Scientist: A lone tryptophan sits on a strand in the binding site of our target, a bacterial stress-response A/B barrel domain-containing protein.

The target's sequence is MIKHIVMWKFKDDAAEADKLEMKRQLEALKGVTPTLIDIEVGLDVLGSDQSKDIVLYSEFASMEDLTAYATHPAHLKVGELVKTLVCERMCVDYEV

The starting minibinder, 84 residues long, is SREEVERQWRELERLAEELRRLGEDDQEVRSQADYEMDEVAPYYTFALRSGSEVAYELFAILANVARSDLIELIREVRERKARQ

Modelled complex:
Amino acid sequence: MIKHIVMWKFKDDAAEADKLEMKRQLEALKGVTPTLIDIEVGLDVLGSDQSKDIVLYSEFASMEDLTAYATHPAHLKVGELVKTLVCERMCVDYEV
Amino acid sequence: SREEVERQWRELERLAEELRRLGEDDQEVRSQADYEMDEVAPYYTFALRSGSEVAYELFAILANVARSDLIELIREVRERKARQ
């Protein structure tokens, strides 16, 4: 099983409603992209100097399944919104 | 093929470097170049490690998206500079 973790920082001008829409659209991929086993998107509550702003946690059976998700048209469409809102991206992909 | 995956990656690297050069005085432009490469890099690594034809094909899709995005960003930055 592959855990796919992504963290972002928002652009300074990202509106709160758009941040919530990003969370909603990412989580809505469950049941739409067939290889996505589970997904959770969380907004940071600590707000420290080292904090990022939003995190995606997701699960896949394999790296091949993650790649199929990443190339799925529904995911690519959500990515268009994400790119308008964020300025930093970090990720970890690990196997269990 | 592995050779095609590597060629696509080198093209992305050239485009990202050009965008960074155009944005040497603009951190947002450099961040956009980095973002595009960071989004695709894990799939490049996976394609090379797996050797799978499916992974090569899926990487090509992501690489084409990133290529299109970088080309458009370069065009936008060049137009912005031409107006100044």

How do they meet?

Colleague: Every structure and binding outcome here is a computational judgement, not a measurement. On the binder's second helix, Y35 hydrogen-bonds to that tryptophan, W8, while Y43 and F46 lie against a target helix. So do L58, I61 and L62 from the binder's third helix. Binder E36, E39 and D69 form salt bridges with target K83. Each design is made from, and compared with, the best so far, the incumbent.

Scientist: Which direction does the predicted affinity move with F46→K?

Colleague: Downward. F46 rests against target M63 and E64, and with lysine the binder has no reliable placement. Lysine could in principle pair with E64, but that apparently cannot replace a ring beside the methionine.

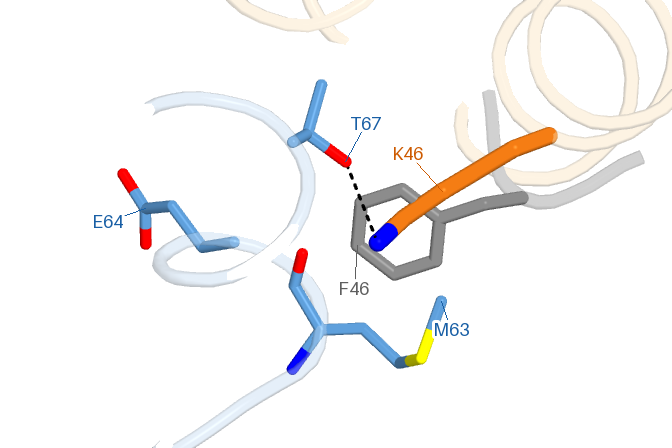
F46→K beside target M63, E64 and T67, with the old side chain gray, the new one orange and target residues blue. The close-ups each come from a single predicted structure, whose polar contacts are dashed; the discussion ignores those that don't recur across predictions.

Scientist: Suppose F46→V + V54→S + I61→V + D69→P were introduced. What would happen to binding?

Colleague: It is predicted to weaken, and the docking becomes uncertain. V54 has no steady contact to lose, but the side chains touching target M63, E64 and T71 shrink, and D69's charge beside target K83 goes. Proline may also distort the third helix. No single mutation can be blamed.

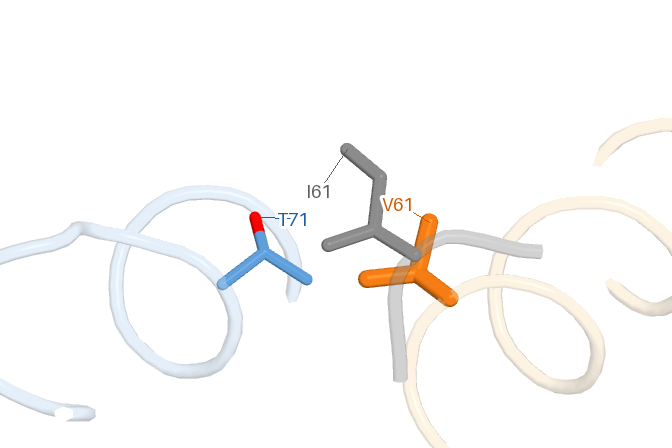
I61→V beside target T71.

Scientist: Would the binder bind better or worse after E24→R + F46→Y?

Colleague: Better, by prediction, so this becomes the incumbent. Loop position 24 has no steady target contact either way. Tyrosine keeps an aromatic ring against target M63, though the E64 contact drops away. The contacts don't explain the gain or say which mutation supplies it.

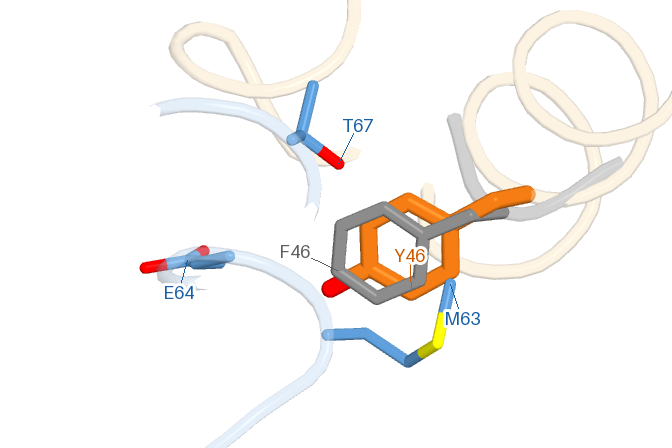
F46→Y beside target M63, E64 and T67.

Scientist: Is binding better after E39→V + Y43→N, or not?

Colleague: Not. It's computed to be worse, with no dependable pose. Valine cannot keep E39's salt bridge to target K83, and asparagine lacks the broad ring that Y43 lays over target T67 and A70. Either loss from the second helix could be responsible.

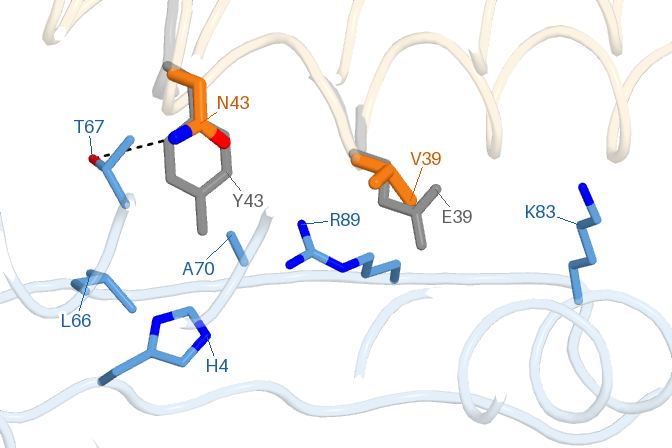
Y43→N + E39→V with target H4, L66, T67, A70, K83 and R89.

Scientist: Does Q27→R weaken or strengthen binding?

Colleague: It weakens the predicted binding. Neither residue at this second-helix position touches the target steadily, so the contacts offer no reason.

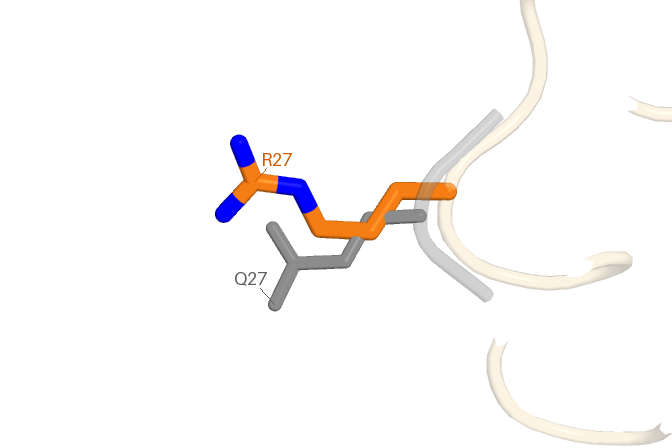
Q27→R, with no target residue near enough to draw.

Scientist: Which way does affinity move with Y35→Q?

Colleague: Downward, as modelled, and the binder's position becomes unclear. Besides bonding to target W8, Y35 nestles against K83, V86 and R89. Glutamine can hydrogen-bond too, but probably cannot fill that space as a flat ring does.

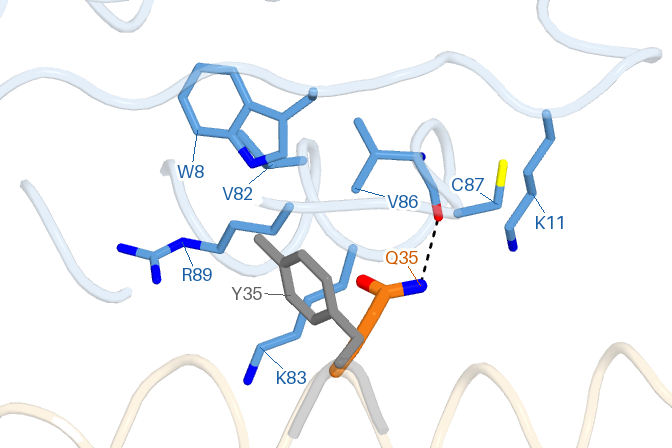
Y35→Q among target W8, K83, V86, R89 and their neighbours.

Scientist: Suppose L58→Q were introduced. What would happen?

Colleague: Binding is expected to improve, and the mutation is carried forward. On the third helix, L58 touches target T67 and T71. Glutamine keeps those contacts and adds a hydrogen bond to T71, while binder Y46 now reaches T67. A polar residue may suit these hydroxyl-bearing threonines better than leucine does.

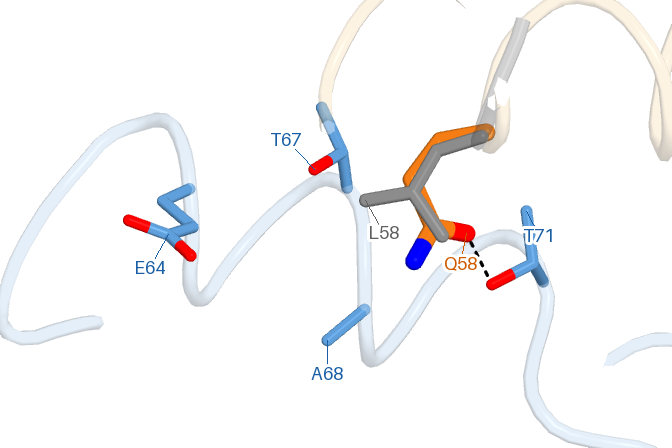
L58→Q beside target E64, T67, A68 and T71.

Scientist: Would it bind better or worse after S31→G?

Colleague: Worse, the prediction says. Position 31 has no lasting target contact before or after. Glycine might loosen the second helix, but that is only an inference.

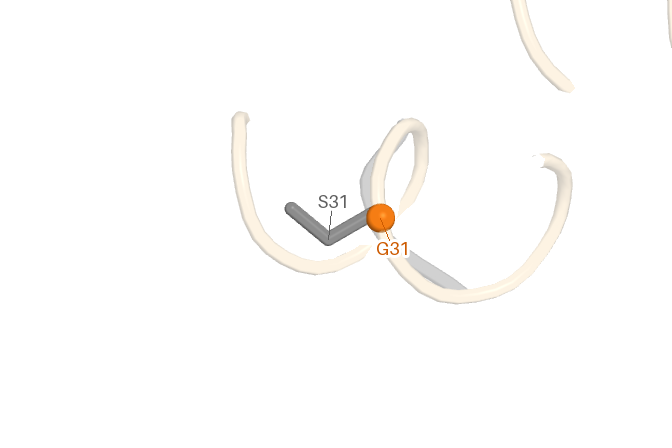
S31→G, with no target residue within drawing distance.

Scientist: Is binding better after Y35→T + E39→L + Y43→R + I61→K, or not?

Colleague: Not. It's predicted to be far worse, and no trustworthy arrangement emerges. The binder gives up the rings facing target W8 and A70, an acid paired with K83, and a hydrophobic side chain against T71. The damage is plausibly cumulative.

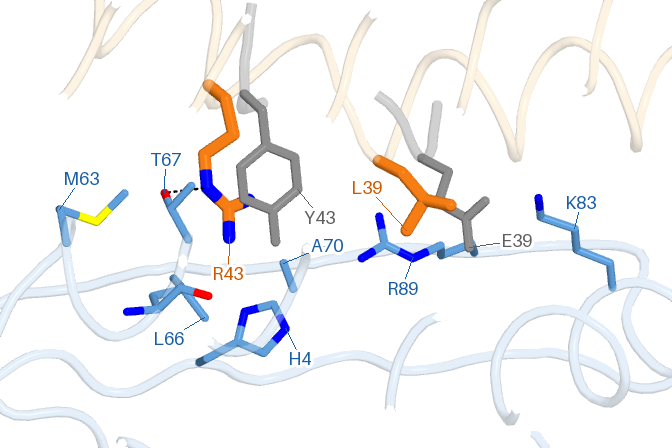
Y43→R + E39→L with target residues including T67, A70, K83 and R89.

Scientist: Does V54→F weaken or strengthen binding?

Colleague: It strengthens computed binding and joins the incumbent. From the third helix, valine only grazes target E64, whereas phenylalanine lies against both E64 and A68. The larger ring seems to span a gap, helped by the room that a small alanine leaves.

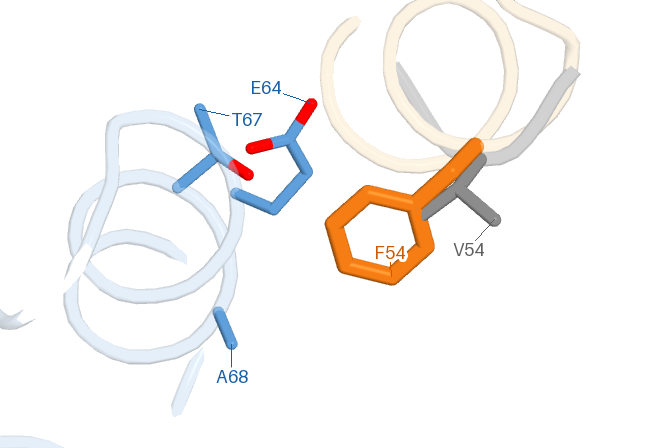
V54→F beside target E64, T67 and A68.

Scientist: Which direction does affinity take with P42→E?

Colleague: Downward, in the prediction. P42, on the second helix, just brushes target R89 and C91. Glutamate contacts C91 and forms a salt bridge with R89, as binder D38 now does too. But it also sits near the negative charge of target D93, while binder Y35 loses its packing against W8 and binder E39 its bridge to K83. Those costs appear to outweigh the new pairings.

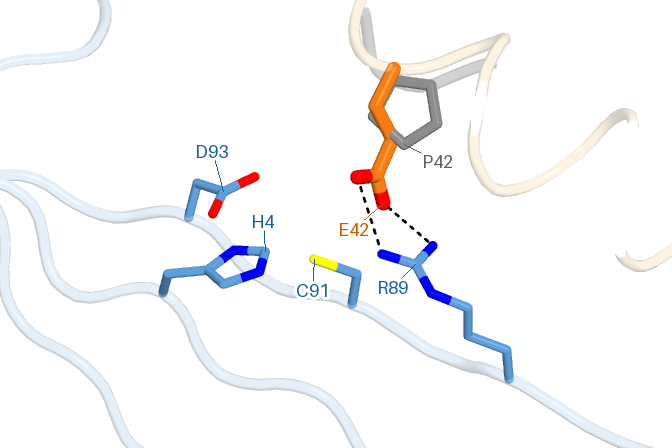
P42→E among target H4, R89, C91 and D93.

Scientist: Suppose the binder carried L62→H. What would happen to its binding?

Colleague: It would be expected to weaken. L62 covers target A70 and T71. Histidine instead touches and hydrogen-bonds to T67, and the binder shifts. Y35 gains target V82 but loses W8 and R89, binder Q32 meets K83, and binder E28 nears the like-charged target D13. The new bond seems a poor trade for displacing Y35.

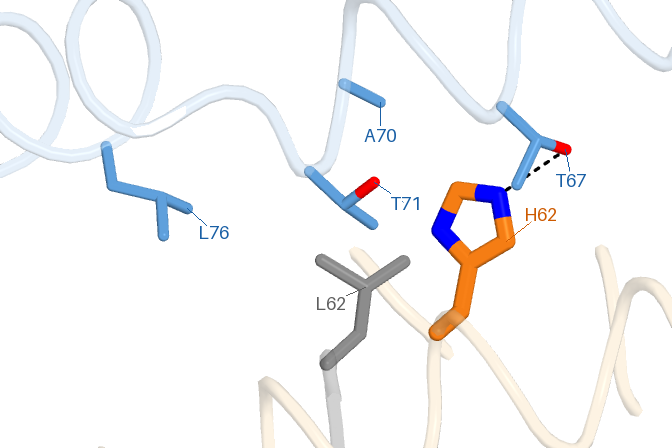
L62→H beside target T67, A70, T71 and L76.

Scientist: Would binding be better or worse after Y35→W + Y43→S?

Colleague: Much worse, as computed, with no settled pose. Tryptophan is bulkier than Y35 and lacks its hydroxyl for bonding to target W8, while serine is probably too small to cover target T67 and A70. Their effects can't be separated here.

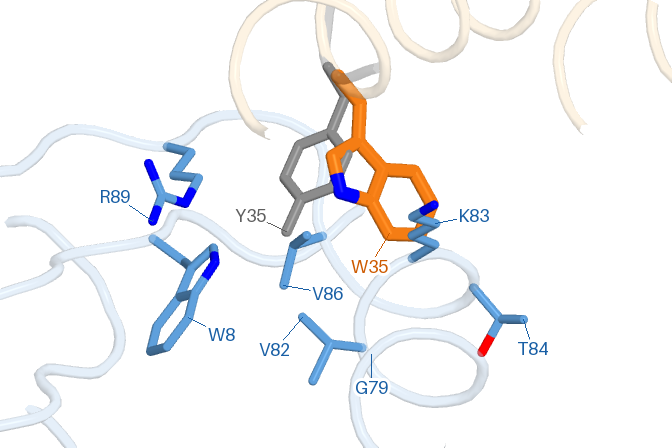
Y35→W laid onto the earlier design's pose, with target residues including W8, K83, V86 and R89.

Scientist: Is binding better after S1→G + D38→N + A41→G + T45→V, or not?

Colleague: Better, yes, by prediction, and all four are kept. On the second helix, D38 hardly reaches target R89, whereas N38 hydrogen-bonds to it through its own backbone. Positions 1, 41 and 45 make no steady contact before or after. That makes N38 a plausible contributor, though nothing isolates it.

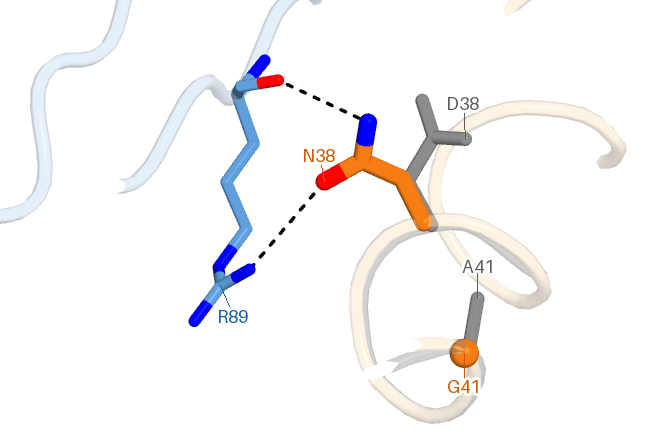
D38→N + A41→G near target R89.

Scientist: Does L62→M + V65→N weaken or strengthen binding?

Colleague: It weakens modelled binding. Methionine keeps leucine's contacts with target A70 and T71. Further along the third helix, V65 skims target L76 and K83, and asparagine skims only K83. Such small changes explain little, though a polar amide may be a poorer neighbour for L76.

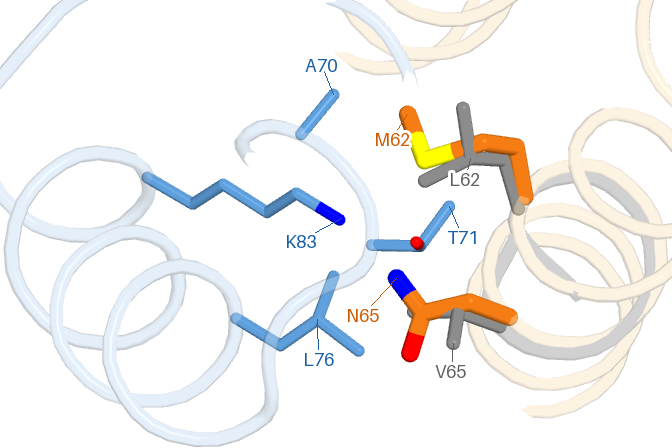
L62→M + V65→N beside target A70, T71, L76 and K83.

Scientist: Where does affinity go with E28→H + Q58→S?

Colleague: Upward, as predicted, giving a new incumbent. On the second helix, position 28 trades a salt bridge with target K11 for packing against it. Serine loses Q58's hydrogen bond to target T71 and only lightly touches T67 and T71, while binder F54 gains T67. So that bond is dispensable, and a smaller polar residue may leave the ring more room. Either mutation could supply the gain.

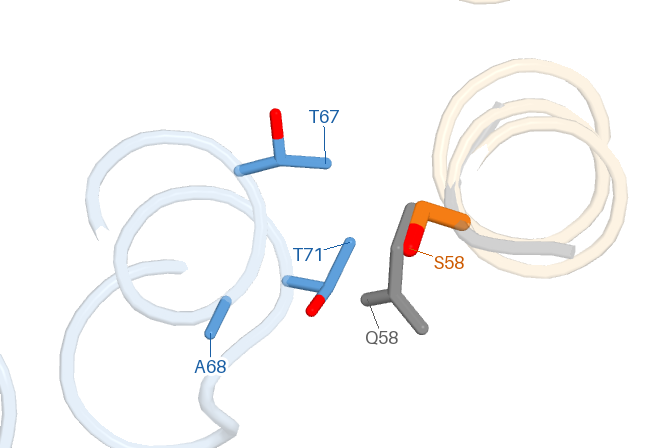
Q58→S beside target T67, A68 and T71.

Scientist: Suppose H28→E + E39→D + Y46→V + F54→M were introduced. What then?

Colleague: Binding is predicted to fall sharply. E28 scarcely meets target K11, V46 retains little of tyrosine's hold on M63 and T67, and M54 keeps E64 but loses T67 and A68. D39 bridges to target R89 as well as K83, yet binder N38 loses packing and hydrogen bonding with R89. Removing the rings probably matters, which would fit the earlier single mutations at 46 and 54.

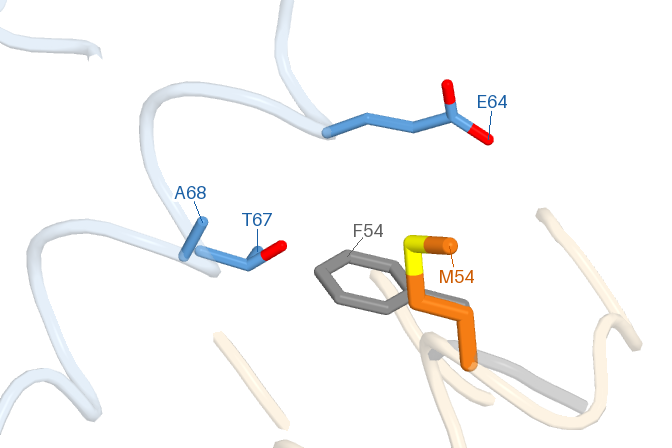
F54→M beside target E64, T67 and A68.

Scientist: Which design is best overall?

Colleague: The incumbent, carrying S1→G + E24→R + E28→H + D38→N + A41→G + T45→V + F46→Y + V54→F + L58→S. Its interface is confidently modelled, and it is predicted to bind far better than the start.

Its sequence is GREEVERQWRELERLAEELRRLGRDDQHVRSQADYEMNEVGPYYVYALRSGSEFAYESFAILANVARSDLIELIREVRERKARQ

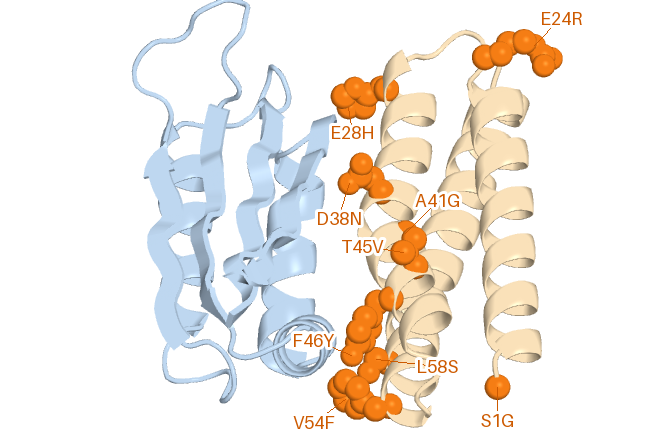
The whole final complex, with the target pale blue, the binder pale orange and side chains that differ from the start as orange spheres.

Scientist: So what does this target want from a binder?

Colleague: The predictions favor a set of aromatic side chains: Y35 at target W8, Y43 over T67 and A70, a ring at 46 against M63, and F54 across E64, T67 and A68. Single mutations support 35, 46 and 54, whereas 43 only changes alongside others. The best design also keeps hydrophobic I61 and L62 by target T71, with polar serine at 58. It surrounds target K83 with acids at 36, 39 and 69, and places N38 against target R89 and H28 against K11.

The predictions disfavor replacing those rings with small or flexible side chains, putting an acid at 42 near target D93, and introducing arginine at 27 or glycine at 31. They also argue against gaining a hydrogen bond or salt bridge at the expense of Y35's fit against the target's tryptophan.